# Fitting a nanobody to the surface of YbeY

This site on the bacterial endoribonuclease YbeY posed a mixed chemical problem. A charged aspartate lay among largely nonpolar strand residues, flanked by a helix bearing tyrosine and arginine and by a proline-rich loop. A binder had to cover greasy surface while compensating polar groups for the water they lost.

Target sequence: MNATARDIMELELAVSYGLPRTGLPSSPRFRGWVEAALRAAGRRKPSAVAIRLVDAEEGRQLNLQYRGKDYATNVLSFPAEFPPGVDLPPLGDLAISAPVVIREAAEQGKPVLDHWAHLTIHGTLHLLGFDHIDKDEAEEMEALETRILADLGIADPYLLRE

Starting nanobody: QVQLQESGGGSVQAGGSLTLSCAASGYNFVVMAMGWFRQAPGKENEGVAAISIVFGITTYADSVKGRFTISRDNAKDTVYLRMNSLKPEDTAIYYCASLFLKPENQKYYVYWGQGTQVTVSS

A model of the two together, with the target as the first chain:
Amino acid sequence: MNATARDIMELELAVSYGLPRTGLPSSPRFRGWVEAALRAAGRRKPSAVAIRLVDAEEGRQLNLQYRGKDYATNVLSFPAEFPPGVDLPPLGDLAISAPVVIREAAEQGKPVLDHWAHLTIHGTLHLLGFDHIDKDEAEEMEALETRILADLGIADPYLLRE
Amino acid sequence: QVQLQESGGGSVQAGGSLTLSCAASGYNFVVMAMGWFRQAPGKENEGVAAISIVFGITTYADSVKGRFTISRDNAKDTVYLRMNSLKPEDTAIYYCASLFLKPENQKYYVYWGQGTQVTVSS
């Protein structure tokens, strides 16, 4: 809201494209989505995030290498922040598989940019330590995601998932 | 099991340079991030520089920006801290720390090196 808040929440963002850029979100769009997540989560420390957009093969290789799963998933979050008592962390890395995002948006009948926004915000919240495993944590994380997306004019991604 | 091997510490005159290295090795763990931390006499431990391993985003303490550079060699699971324009206030024990992911349970673990002394004389 003011210059002090901006000075406290400084974001260094690196976006790299592991496939042709046509039809993929620009770096400013990713910056906007990451900043929205950081602001909503109350992150005050400087943050450093790397995002790489990957094709299905690189996505599969990363998921296998880091999660032991031999398929491309939509977003992988790799936290790089050390535990409390450390005041200098990179926040982490996101790998987002473009073919998976595009396919899922089509399957769900939603605008592809809305799906990019949701997954980027979702991945950023995971870098911040939010989790989807415990019911209470899932409800907190999903509520925060829905609020962030609503402020961006994006429909609730968890509506009608029963 | 995870092990960290630090090297490169020592004594230099103010204005000099040193490069620290930290090699991570282990079984059934994946390195996710590495960093350098330091503790000067009578002071609390502070972060100096850190780097993520997957895509290499870096951070630095304000006190070392422009003078120190962290870099990685993922093939060797090694990170380096190149320290230029050293000042007496940089004198400290420097610790390497590594954030590891255990793939089987998807949990993160932090391991610390034993530390290496850096002494910068006036």

None of these binders was made or tested, and all structures and binding effects were computed. Numbering is sequential along each chain and follows no antibody scheme. A script chose the edits and applied them to the working design, the best one so far.

## CDR2 and the target's strands

Initially, the binder's CDR2 lay against the strands around target Asp93, while CDR1 and CDR3 reached the target's helical Tyr66 and loop residue Phe82.

The predicted consequence of M32L/F55N was greatly weakened binding. In CDR1, Leu32 kept target Tyr66 but lost Phe78. Binder Asn55 formed hydrogen bonds to target Ala50 and Asp93, but gave up the phenyl ring's packing against Arg52, Leu94 and Ala95. Polar bonds may have been poor compensation for that lost cover.

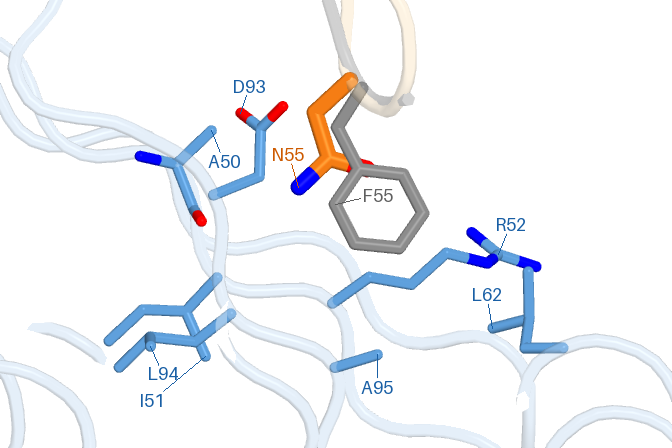
F55N is shown near target Ala50, Arg52 and Asp93, with the old side chain gray, the new one orange and target residues blue. Only one of the repeated predictions is pictured each time, with dashes for its possible hydrogen bonds; the text counts only contacts that most of the models share.

With S52H/I57V, the modelled interface was far worse than the working design's. Binder His52 hydrogen-bonded to target Asp93, as serine had, and added bonds to the target backbone. However, binder Val54 lost its hold on Asp93, suggesting that the ring displaced its neighbours. The shorter Val57 retained only target Ala50, losing Glu12, Ala48 and Val49.

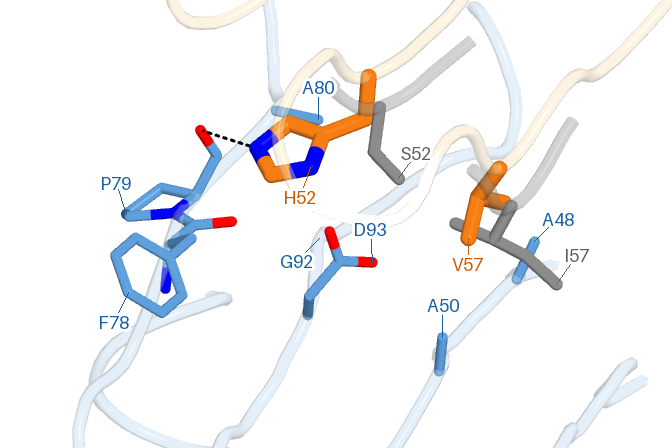
S52H/I57V is shown with target Ala48, Ala50, Phe78 and Asp93.

S52N/A97G in the binder was predicted to weaken binding sharply. Asn52 also bonded to target Asp93, and again binder Val54 lost its backbone hydrogen bond to that aspartate. In CDR3, Gly97 lacked the methyl group that had rested on target Phe82. Either loss could have mattered.

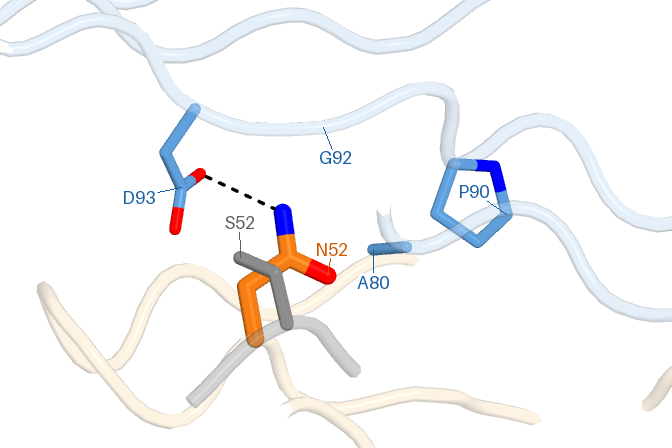
S52N is shown beside target Ala80, Pro90, Gly92 and Asp93.

For this binder, N28G/S52T helped predicted binding and gave a new working design. Thr52 kept the hydrogen bond to target Asp93 and added packing against it and Pro90. Threonine offers serine's hydroxyl plus a methyl group, a plausible match for a carboxylate beside a proline. Binder position 28 made no lasting contact before or after, although a contribution from glycine could not be excluded.

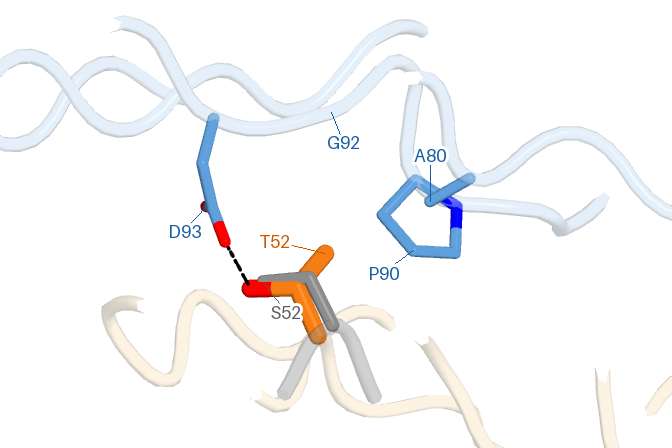
S52T is shown beside target Pro90, Gly92 and Asp93.

The computed result of T52I/I53V/L99I/L101F was much weaker binding. Binder Ile52 touched more of the target but could not hydrogen-bond to its Asp93, and the backbone of binder Phe55 lost its bond there too. Val53 stayed peripheral, Ile99 kept leucine's contacts, and Phe101 added target Arg67. Covering a carboxylate while removing its partners was a likely cost.

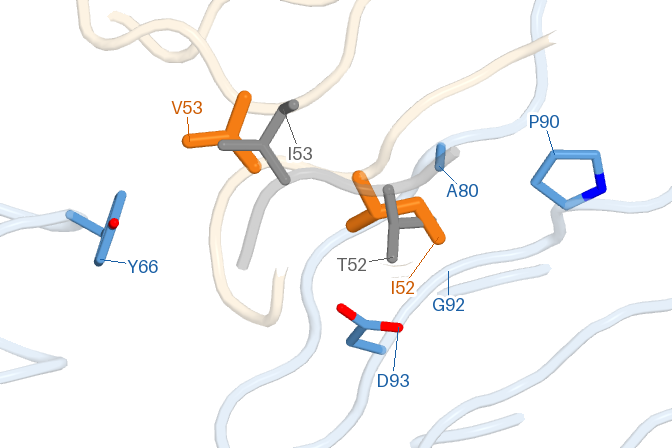
T52I/I53V is shown with target Tyr66, Pro90 and Asp93.

## The helix and the neighbouring strands

The predicted interface for V30R/P103V was better than the working design's, and both edits were carried forward. In CDR1, Arg30 preserved valine's packing on target Tyr66 and added a hydrogen bond to the Gln65 backbone, a job suited to a long side chain tipped with donors. In CDR3, Val103 grazed the target around Tyr66, where proline had made no consistent contact. Neither edit was assessed alone.

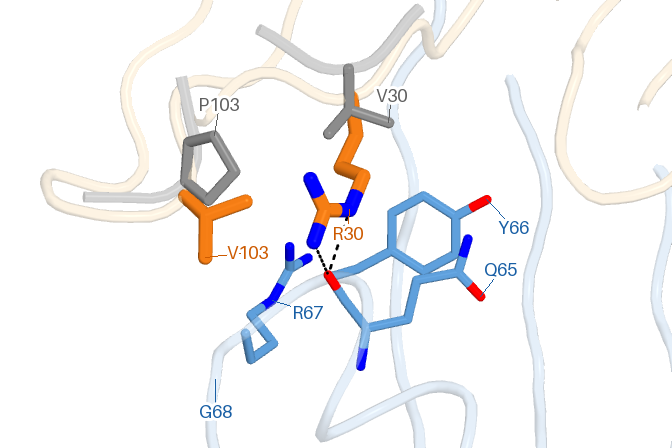
V30R/P103V is shown with target Gln65, Tyr66, Arg67 and Gly68.

Placing G35L/F55W/Q106P/V110F in the binder greatly weakened modelled binding. Leu35 gained packing on the target loop, and Trp55 reached target Leu62. But Pro106 lost glutamine's hydrogen bonds to target Tyr66 and Arg67, and Phe110 lost valine's contact with Phe82. The added bulk apparently could not repay those losses.

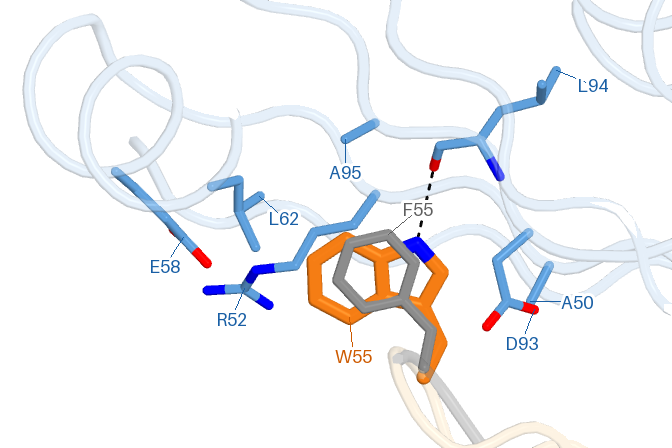
F55W is shown among target Arg52, Leu62, Asp93 and Leu94.

For this nanobody, F55V/V103G was expected to hinder binding severely. Val55 kept its backbone bond to target Asp93 but no longer reached Arg52, Leu94 or Ala95, probably because it was too short. Gly103 made no stable contact, and binder Gln106 lost its bond to the backbone of target Tyr66.

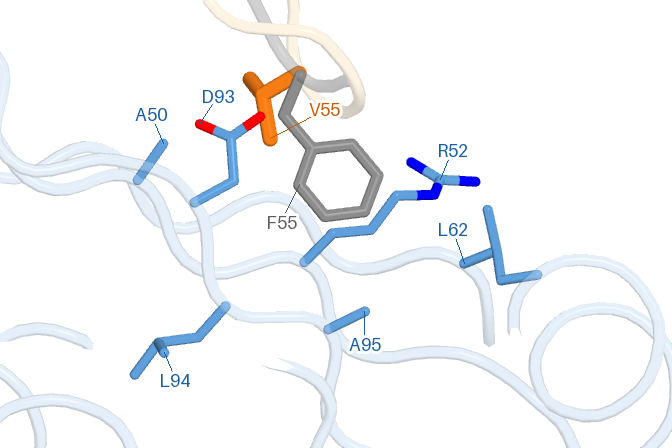
F55V is shown with target Ala50, Arg52, Asp93 and Ala95.

T52I/T58S led to a large drop in predicted binding. Binder position 58 remained marginal to the interface. Ile52 lost threonine's bond to target Asp93, and the backbone bonds from binder Val54 and Phe55 went with it. This repeated pattern suggested that the hydroxyl helped seat CDR2 around the carboxylate.

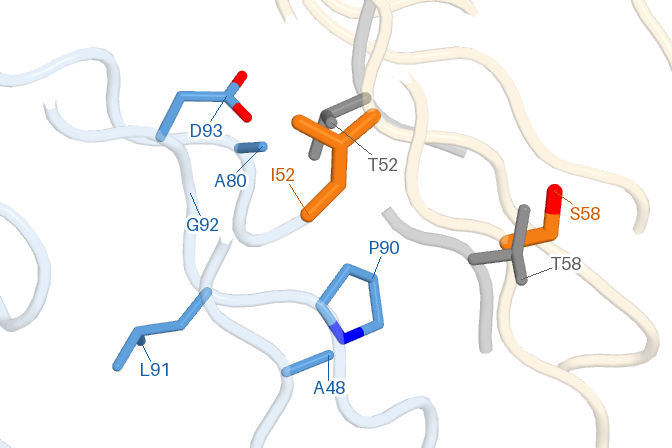
T52I/T58S is shown with target Ala48, Pro90 and Asp93.

The computed interface for I53N/V54Y/F55Y/V103M fell far below the working design's. Asn53 and Met103 engaged target Tyr66. Tyr54 reached target Glu58 but abandoned Asp93, while Tyr55 lost Leu94 and Ala95. New outlying contacts seemed unable to replace the original fit on the strands.

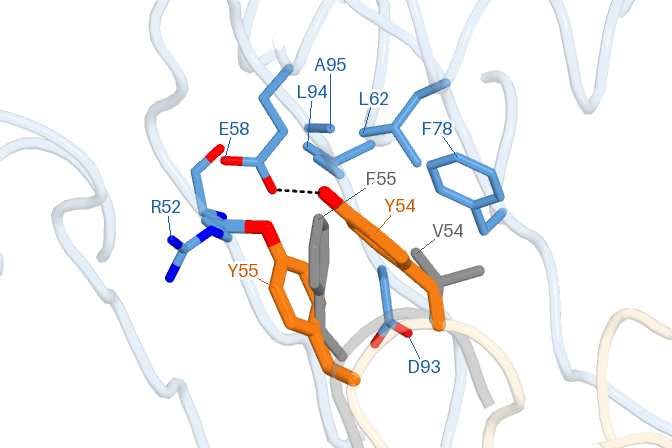
V54Y/F55Y is shown with target Arg52, Glu58, Phe78 and Asp93.

V54A/G56I/L101I/Y108V in the binder was predicted to weaken binding greatly. Previously, binder Val54 and Leu101 had leaned on target Tyr66, Tyr108 had met Pro79, and Gly56 had skimmed Asp93. The variant could not be placed reliably, so no new contacts could explain the result.

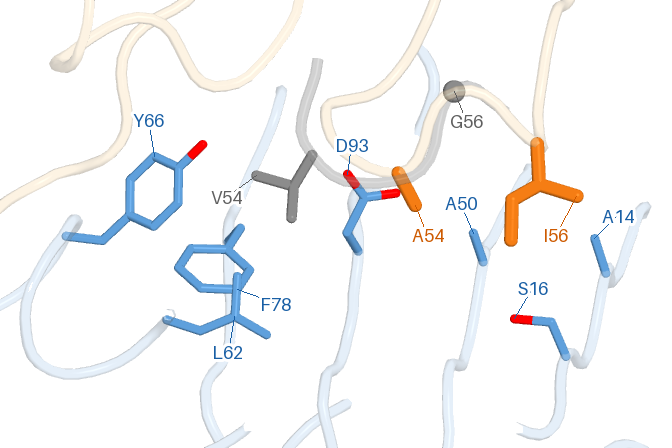
V54A/G56I is shown laid onto the earlier design's pose, near target Tyr66, Phe78 and Asp93.

## From the strands to the proline-rich loop

For this binder, M32L/F55L/I57L/L99K helped modelled binding, and all four edits entered the working design. Leu55 kept the backbone bond to target Asp93 and the contact with Arg52, trading Leu94 and Ala95 for Ala50 and Ile51. Leu57 held the target's Ala48 to Ala50 stretch, and Leu32 this time retained both Tyr66 and Phe78.

In CDR3, Lys99 kept target Ala80, added Pro79 and hydrogen-bonded to the Glu81 backbone, consistent with lysine's nonpolar stem and polar tip. Binder Tyr108 also gained a bond to target Arg67. No single edit could be credited.

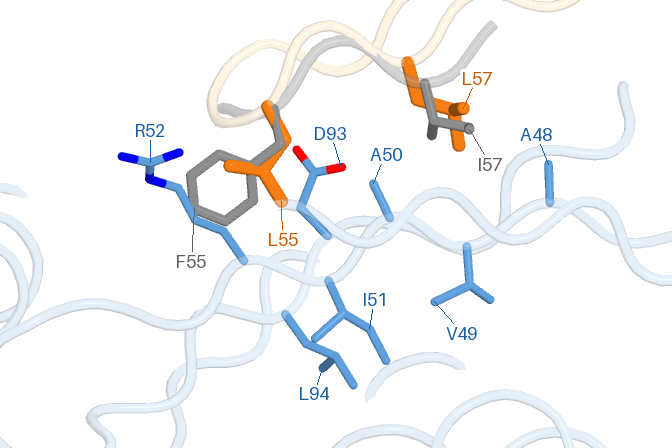
F55L/I57L is shown against target Ala48, Ala50, Ile51, Arg52 and Asp93.

The predicted consequence of I53R/S98T was roughly preserved binding, and the edits were not kept. Arg53 only brushed target Gln65, Tyr66 and Asp93, and Thr98 only brushed Phe82. Their predecessors had been similarly detached, which probably explained the tolerance.

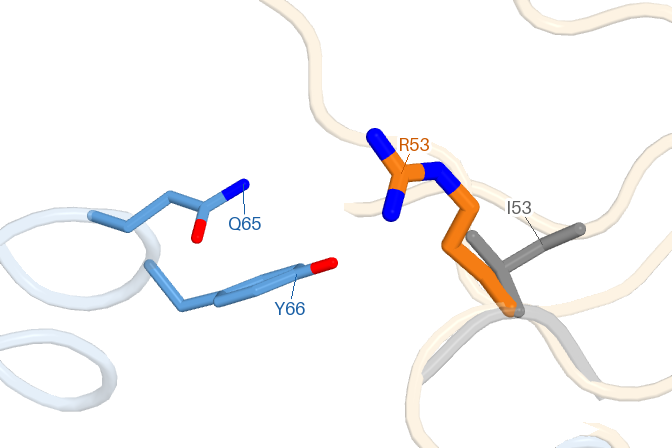
I53R is shown near target Gln65 and Tyr66.

With L32V/T59I, the modelled interface was about equal to that of the working design, which stayed in place. Ile59 added target Ala48 and Leu88 to threonine's proline contacts. Meanwhile, Val32 lost target Phe78, and binder Tyr108 lost its bond to Arg67. Gains and losses may have cancelled.

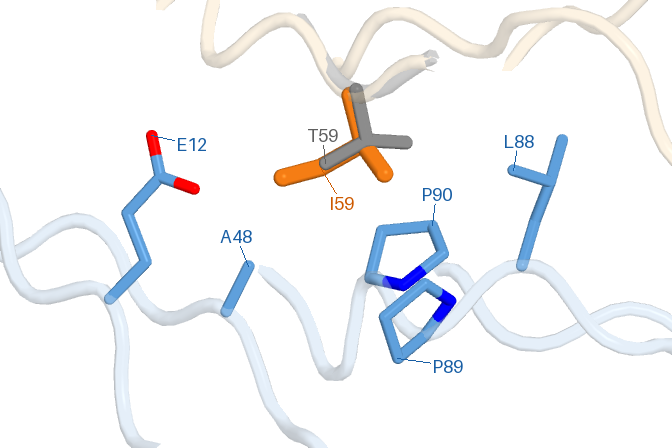
T59I is shown with target Ala48, Leu88, Pro89 and Pro90.

A50W/V54E in the binder weakened predicted binding and was not adopted. Trp50 packed into the target loop that alanine had scarcely reached, and bonded to the Ala80 backbone. Glu54 bonded to target Tyr66 but lost valine's contacts with Asp93, possibly because the two carboxylates repelled each other.

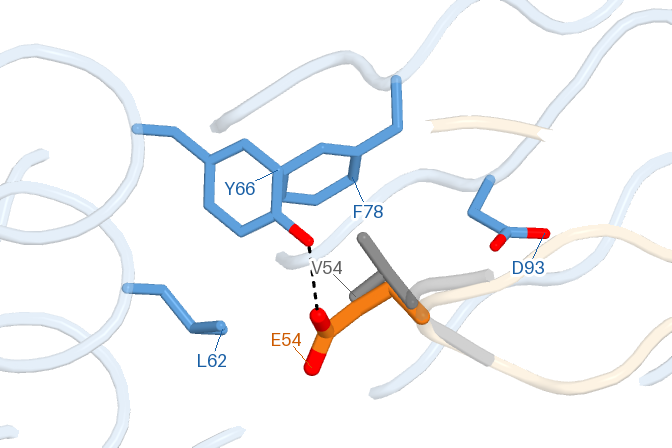
V54E is shown with target Leu62, Tyr66, Phe78 and Asp93.

## The whole interface

The best design combined N28G/V30R/M32L/S52T/F55L/I57L/L99K/P103V and was predicted to bind far better than the starting nanobody.

Final sequence: QVQLQESGGGSVQAGGSLTLSCAASGYGFRVLAMGWFRQAPGKENEGVAAITIVLGLTTYADSVKGRFTISRDNAKDTVYLRMNSLKPEDTAIYYCASKFLKVENQKYYVYWGQGTQVTVSS

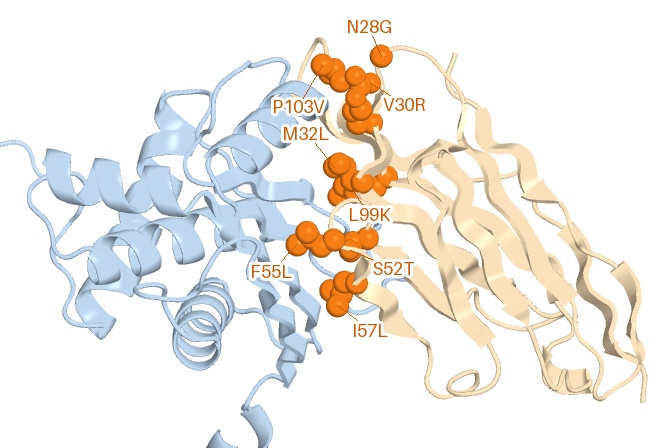
The final complex is shown with the target pale blue, the binder pale orange and side chains that differ from the start as orange spheres.

The predictions favored a CDR2 fitted closely around target Asp93, with a small hydroxyl side chain at binder position 52, valine at 54, and backbone hydrogen bonds from 54 and 55. Leucine or phenylalanine at binder position 55 and leucine or isoleucine at 57 covered the adjacent strands. On the flanks, the favored designs combined nonpolar packing on target Tyr66, Phe78 and Phe82 with hydrogen bonds from binder Arg30, Lys99, Gln106 and Tyr108.

Because edits always came in groups, these preferences remained inferences. The predictions argued against histidine, asparagine or isoleucine at binder position 52, bulky or acidic residues at 54, and asparagine, valine or larger aromatics at 55. Above all, they disfavored gaining contacts elsewhere at the cost of hydrogen bonds to target Asp93.